Designing a minibinder against a bacterial FtsJ-domain RNA methyltransferase

A tryptophan sat on a helix at one side of this site, near a strand whose backbone was available for pairing. The target was a bacterial ribosomal RNA methyltransferase FtsJ domain-containing protein, and the binder had 68 residues. Every structure and outcome here came from computation, with no affinity measured.

Target: MDRTNVRYVEQLPEELDLATIDTSFISLKLTLPAARRWLRPGGHIVSLVKPQFEAGREQVGKGGVVRDPAVHRAVLLELLAWGEAQGLGPQGLIRSPITGPAGNVEFLAHWRPGAETEIDGPRLVEICLES

Starting binder: MNPLDIIKVKDDDDDDDDVKEQLKKFKDMLEKLIKKHKGKPNSPPFKLAKKMLSIIENPPKRVFIFRS

The two are predicted to dock like this:
Amino acid sequence: MDRTNVRYVEQLPEELDLATIDTSFISLKLTLPAARRWLRPGGHIVSLVKPQFEAGREQVGKGGVVRDPAVHRAVLLELLAWGEAQGLGPQGLIRSPITGPAGNVEFLAHWRPGAETEIDGPRLVEICLES
Amino acid sequence: MNPLDIIKVKDDDDDDDDVKEQLKKFKDMLEKLIKKHKGKPNSPPFKLAKKMLSIIENPPKRVFIFRS
């Protein structure tokens, strides 16, 4: 299965060891549960977090860029809290060394579904937002 | 069309260039982070970047990518 719609594929093997996520125009709240369905117990997810695709439409600035650090903070805090509540096991969050095509600041997150959360989410979010 | 219609699977018998390309992108990003933060090796960005890179460089047998 080389190319399939991830939200409509229900019969993939649950034997994946790693999933990486670099998607556009969709929230990780949809892609992370889909990736989890394919992972074996103890598998890993490493995902780009793209605030322009997580924030509300009114929070995204001209040209599709989220520039407000308060929006970055809210997106990251909410995603980590949501992921923990879903059992996705947040393990890390780092600011990406590169921006998206329009100059959006992006982040890298590590998830271990079924594992306990081993991070201080609010602390990591503040570290990501330091200039 | 939903950008999420595109996924790829890599296993022992699969030589998928798209999977190799995305793994290389993540590896390159993590290597940049390690270099950027090497002056603070006890910092969370350094430690987390090294951990994520280790996961990607010692790839499990079955790897999926989600890309658009």

That tryptophan was the target's W38. The binder's second strand, including R62, F64 and F66, paired with the target's backbone from D17 to D22. The binder's first helix laid F26, M29 and L33 against the target's sheet and the loop around P97, while its second helix reached the target's I94, H110 and L124. Each round mutated the best design so far and was compared with it.

Round 1 made L4->G and M29->L in the binder, and it ranked about the same. Glycine gave up the loop's contacts with the target's V6, I26 and T31. Leucine, greasy like methionine, still met the target's P97, I98 and L108, while the target's L48 was picked up by binder F26. The starting design stayed.

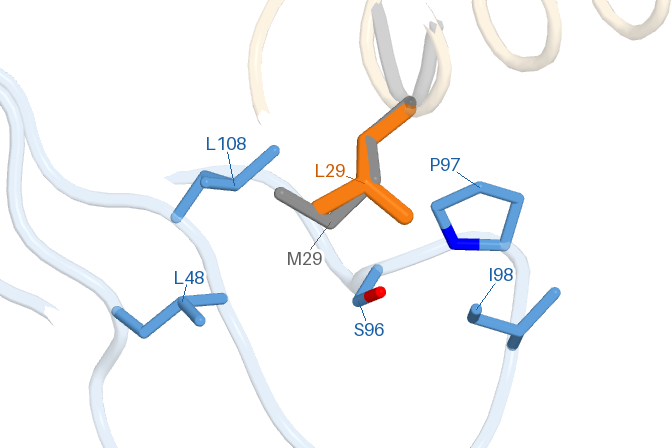
Binder M29->L near target L48, P97, I98 and L108, with the old side chain gray, the new one orange and target residues blue. Only one of the repeated predictions is pictured each time, with dashes for its possible hydrogen bonds; the text goes by what most predictions agree on, which may be fewer bonds.

Round 2 tried I7->V and M29->K, with no real change in predicted binding. The shorter valine lost the target's V6 and W38, and lysine kept only the target's P97. Even a charge was tolerated at 29, perhaps because lysine's long chain could point it toward water. Neither mutation was kept.

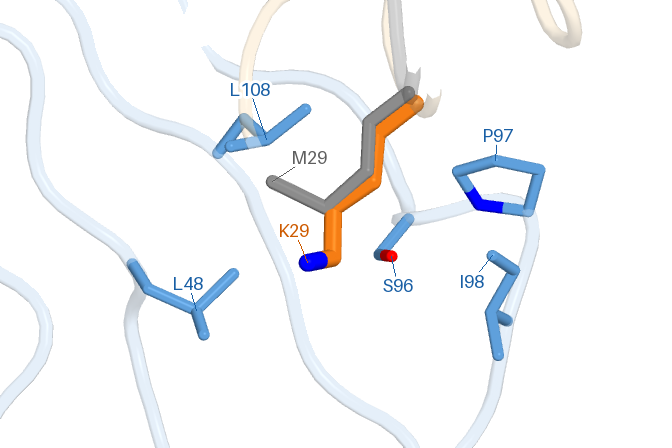
Binder M29->K near target L48, P97, I98 and L108.

Round 3 paired V63->I with F64->L and scored level with the start, which remained in place. Isoleucine still rested on the target's L18. Leucine preserved the strand pairing and the contacts with target L16 and W38, adding A19, so an aromatic ring seemed unnecessary at 64.

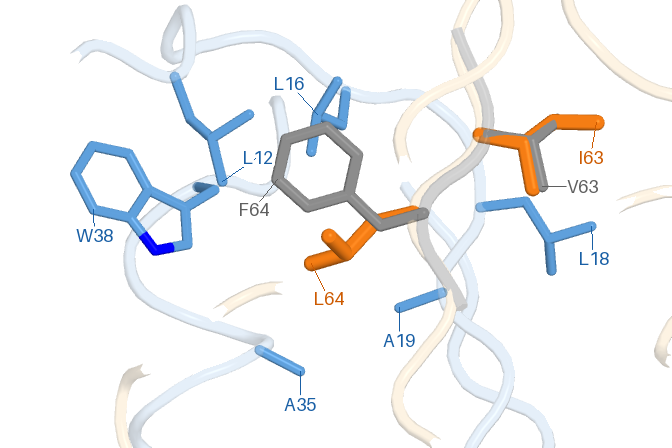
Binder F64->L and V63->I near target L16, L18, A19 and W38.

Round 4 combined L4->A, F26->G, K61->V and F66->Y. It ranked far worse and was dropped. No reliable bound arrangement emerged, leaving no new contacts to read. Glycine removed a ring that had covered the target's T20, V46 and L108, and can also destabilize a helix. Tyrosine added a hydroxyl to a ring nestled against the target's nonpolar I21, A34 and A35. Either could have contributed.

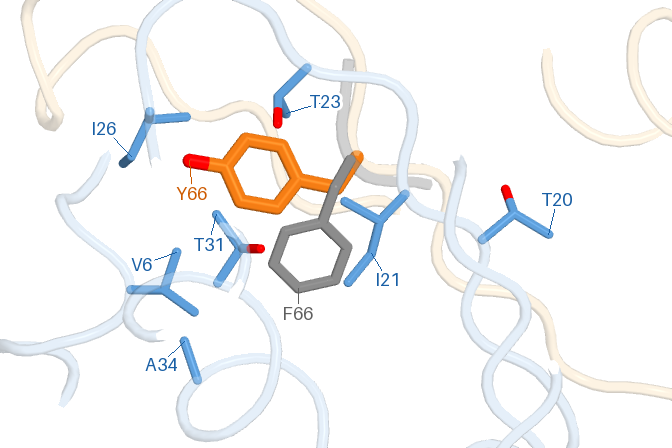
Binder F66->Y near target I21, T31 and A34.

In round 5, I7->K and F26->L left predicted binding essentially unchanged and were not retained. Lysine made no lasting contact, and leucine reached only the target's V46 and L108. The binder shifted, and its Q22 lost hydrogen bonds to target T20. The contacts did not explain why these losses cost so little.

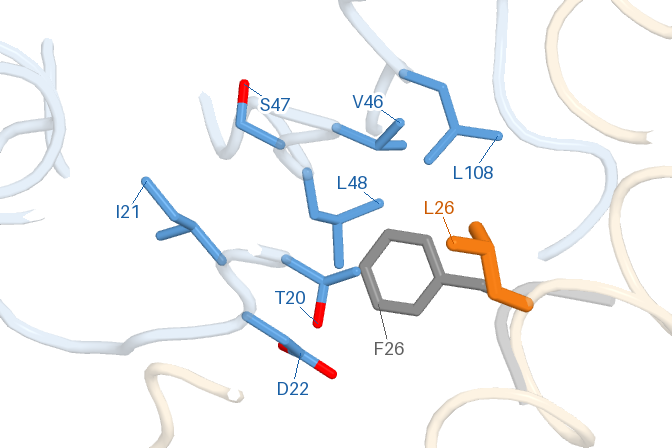
Binder F26->L near target T20, V46, L48 and L108.

Round 6 brought M29->S, M52->Q, V63->I and F64->Y, and was predicted to bind more weakly. Serine touched only the target's P97, glutamine kept H110 but lost I94 and L108, and tyrosine lost W38. Isoleucine 63 merely brushed the target. Putting polar groups against several greasy patches probably hurt, and the set was discarded.

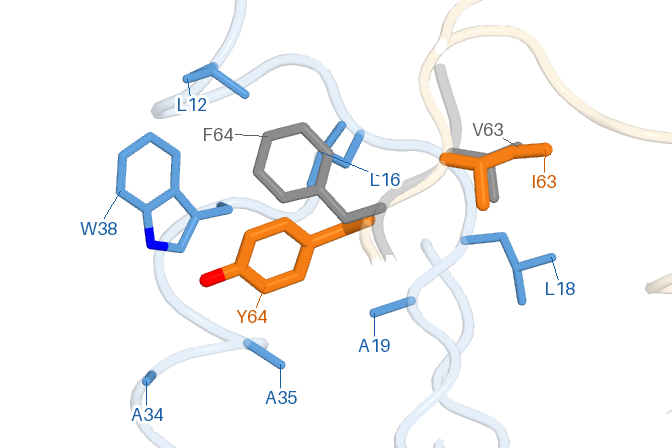
Binder F64->Y and V63->I near target L16, L18 and W38.

With M52->K and S68->L, round 7 scored far below the start, which stayed. The complex could not be modelled with confidence. Methionine had lain against the target's I94, L108 and H110, where burying a charge would be costly. Serine had hydrogen bonded to the target's S24, which a leucine side chain cannot do. The two effects could not be separated.

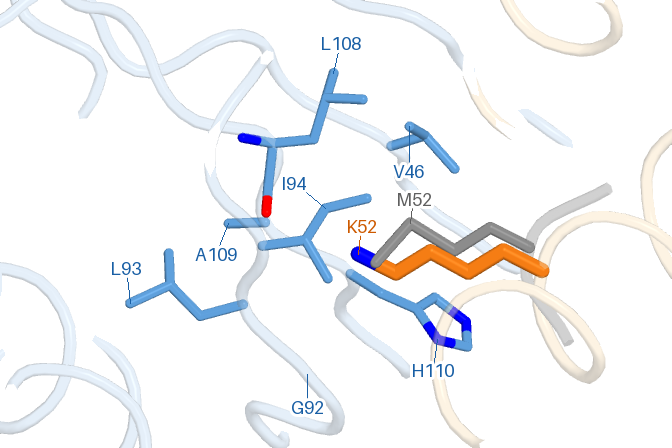
Binder M52->K near target I94, L108 and H110.

Round 8 introduced I7->V and I55->V, and the ranking hardly moved. Valine 7 again fell short of the target's W38, and valine 55 held the target's H44 but not H110. Both positions apparently could spare a carbon, though neither mutation went forward.

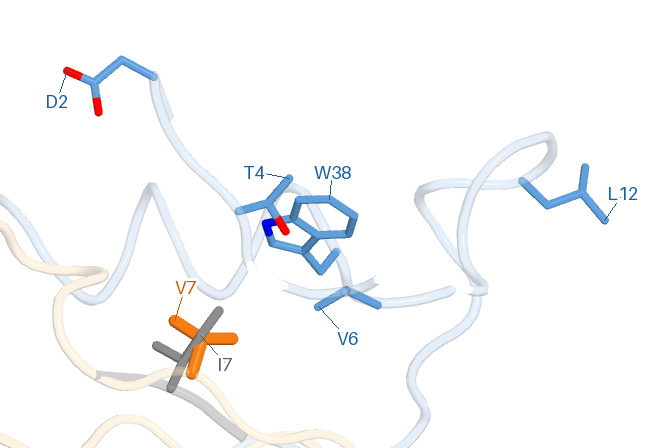
Binder I7->V near target V6 and W38.

Round 9 tested D5->F, I7->V, R67->S and S68->N, which ranked alongside the start and did not replace it. Where aspartate had only grazed the target, phenylalanine lay against its R7, I26, T31 and A34. Asparagine met the target's T23 and hydrogen bonded to the S24 backbone. Position 67 stayed peripheral and valine 7 lost contact, so losses may have offset gains.

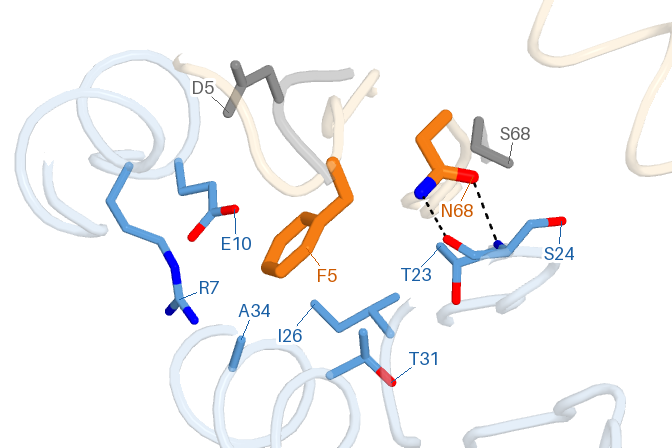
Binder D5->F and S68->N near target T23, S24, I26, T31 and A34.

Round 10 made I6->K and S68->N and was predicted to bind more tightly, becoming the best design so far. Isoleucine had touched the target's R3, whereas lysine had no lasting partner. Asparagine kept a hydrogen bond to the target's S24 backbone and leaned on T23, suiting this polar loop. Elsewhere, binder R62 formed a salt bridge with target D17 and binder V9 reached target W38. Since S68->N had also appeared in the neutral round 9, it could not take the credit alone.

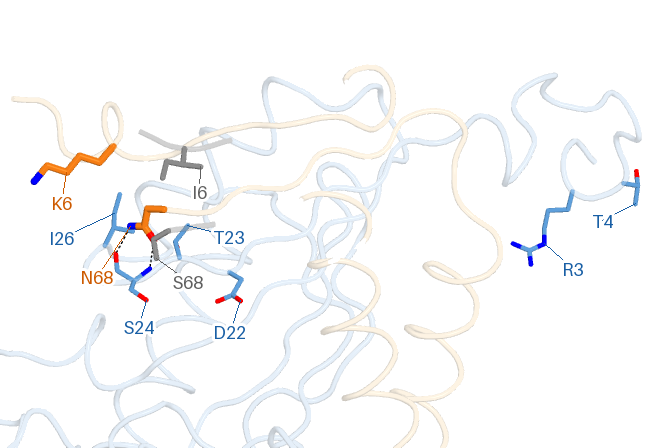
Binder S68->N and I6->K near target R3, T23 and S24.

Round 11 added D5->F, D11->L, D14->E and F64->A, and scored above the round 10 design. Unlike the aspartate, phenylalanine 5 settled on the target's I26 and T31. Leucine 11 grazed target L16, and position 14 remained out of contact. Alanine 64 surrendered the ring's contacts, including target W38, but kept its backbone bonds to target L18 and T20. Binder K61 and R62 gained backbone bonds to target D17, though the salt bridge went. New nonpolar packing and longer strand pairing may both have helped. All four mutations were carried forward.

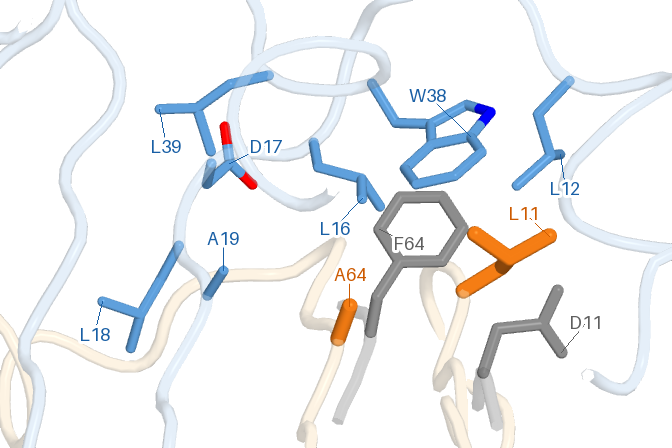
Binder F64->A and D11->L near target L16, L18, A19 and W38.

Round 12, P45->W with N68->L, ranked far worse and was set aside. Tryptophan extended from the target's I127 to R95 and C128, but neighboring binder P44 lost target L124. Leucine touched the target's S24 and F25 without asparagine's hydrogen bond. Together with round 7, this suggested a preference for a small polar residue at 68, although the bulky tryptophan might also have been responsible.

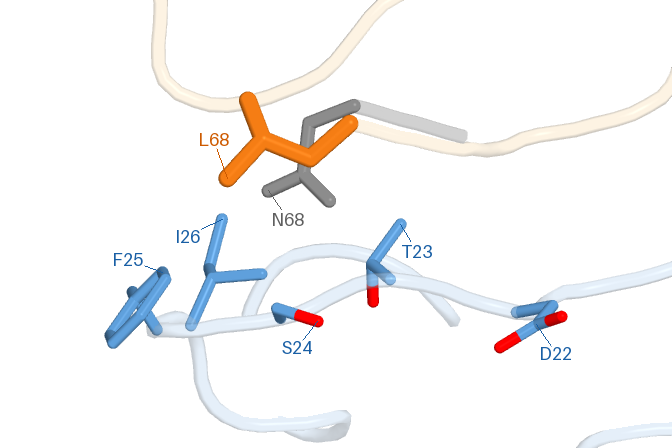
Binder N68->L near target T23, S24 and F25.

In round 13, M1->F, I55->T, P60->D and A64->N were predicted to weaken binding and were not kept. Position 1 stayed free of the target. Threonine lost the target's H110, but so had the tolerated valine. Aspartate gave up proline's contact with target L18 and brought a like charge near target D17. Asparagine retained the strand pairing but set a polar amide against target L16. These chemical mismatches were plausible causes.

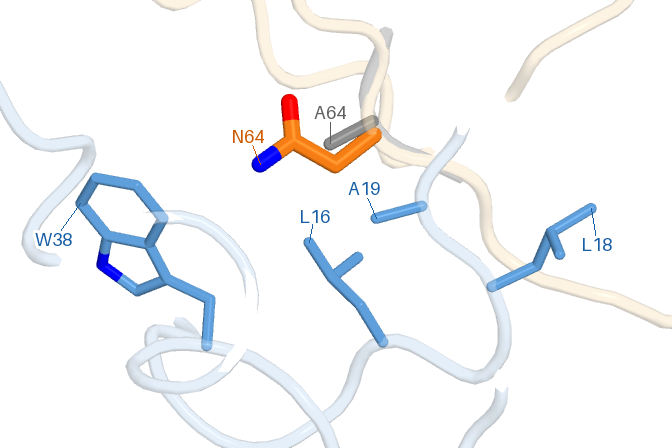
Binder A64->N near target L16, L18, A19 and W38.

Round 14 used M1->Q, P44->I, I55->L and R67->S, and scored about even, leaving the round 11 design in place. Leucine matched isoleucine's contacts with the target's H44 and H110, as might be expected of a similar side chain. Isoleucine 44 kept target I127 but lost L124. Positions 1 and 67 had little to do with the target before or after.

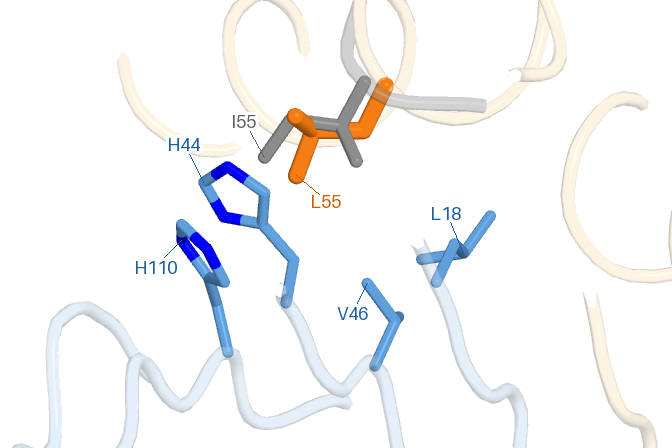
Binder I55->L near target H44 and H110.

Round 15 changed L4->R, V9->A, F26->I and F66->H. The variant ranked worse and was dropped. Arginine lost the target's I26, while position 9 remained marginal. Isoleucine kept only target T20 from the ring's broad footprint, missing V46 and L108, which the tolerated leucine had reached. Histidine preserved the contacts at 66 but placed a more polar ring against the target's I21, A34 and A35, a possible further cost.

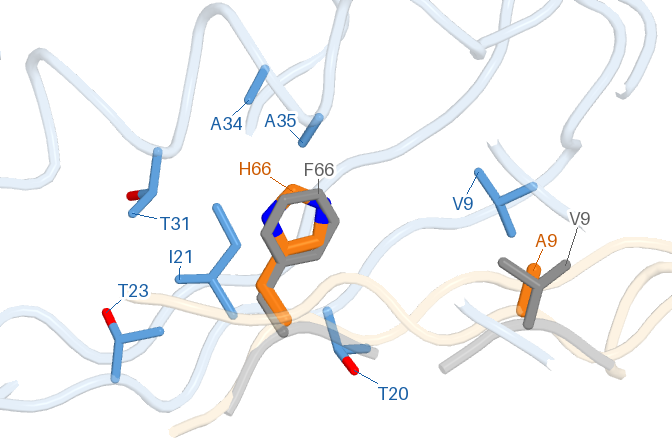
Binder F66->H and V9->A near target V9, I21, A34 and A35.

Round 16 applied M1->S, L4->E, F26->Y and L33->F, with predicted binding much as before, so none was adopted. Tyrosine covered much of the old patch and hydrogen bonded to the target's backbone at I21 and L48, plausibly paying for burial of its hydroxyl. Phenylalanine 33 added target R95 to I94 and P97. Glutamate traded target I26 for R3, and position 1 stayed free. Meanwhile, binder P44 lost its contacts with the target's last helix.

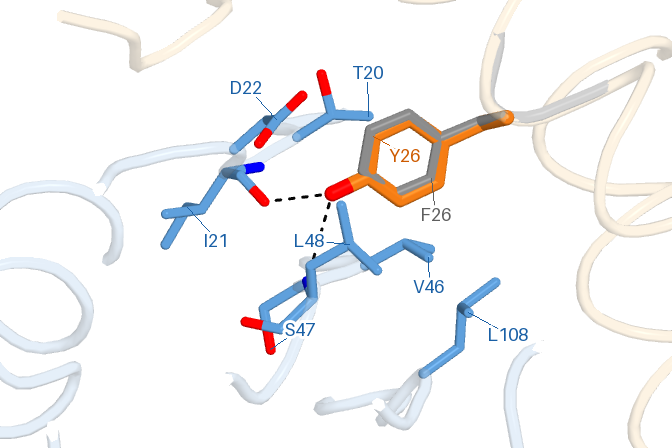
Binder F26->Y near target T20, I21, V46, L48 and L108.

Round 17, with Q22->I, K25->R, I65->H and N68->R, was predicted to bind much more weakly and was discarded. Isoleucine lost glutamine's hydrogen bond to target T20, though histidine 65 made one of its own. Arginine 25 kept the salt bridge to target D22. Arginine 68 only skimmed the target's loop and lost the bond to S24, again suggesting that a long side chain fitted poorly there.

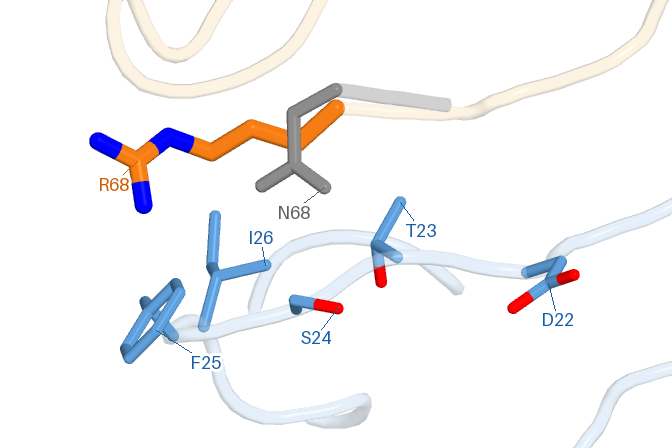
Binder N68->R near target D22, T23 and S24.

Round 18 made K25->V and P44->E and ranked about the same, so neither was kept. Valine removed the salt bridge to target D22. Glutamate formed one with target R123 while still lying against L124 and I127. One charge pair may have compensated for the other, or both may have mattered little.

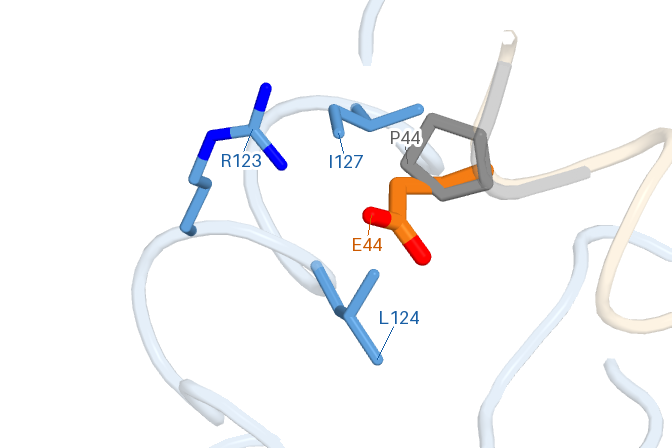
Binder P44->E near target R123, L124 and I127.

The best design overall came from round 11, carrying D5->F, I6->K, D11->L, D14->E, F64->A and S68->N. It ranked better than the start, and its interface was predicted with confidence.

Final binder: MNPLFKIKVKLDDEDDDDVKEQLKKFKDMLEKLIKKHKGKPNSPPFKLAKKMLSIIENPPKRVAIFRN

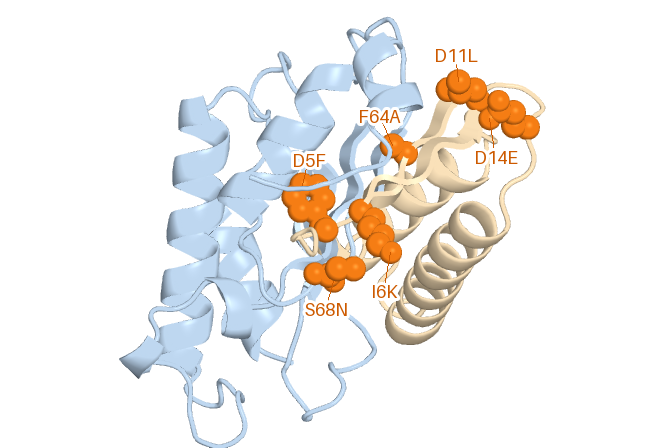
The whole final complex, with the target pale blue, the binder pale orange and side chains that differ from the start shown as orange spheres.

Every round changed several residues, so preferences at single positions remained inferences. The predictions favored a binder strand paired along the target's D17 to D22, with phenylalanine at binder 66 against target I21, A34 and A35. At binder 64, alanine, leucine and phenylalanine all served, so covering target W38 from there appeared optional. Over the target's sheet, they favored phenylalanine, tyrosine or leucine at binder 26, methionine at 52 and an aliphatic residue at 55. At binder 68, they favored serine or asparagine bonding to target S24. Phenylalanine at binder 5 was a possible help, while binder 7, 25, 29 and 44 tolerated varied replacements.

The choices to avoid, each seen only in lower-ranking combinations, were glycine or isoleucine at binder 26, glutamine or lysine at 52, aspartate at 60, asparagine or tyrosine at 64, histidine or tyrosine at 66, and leucine or arginine at 68.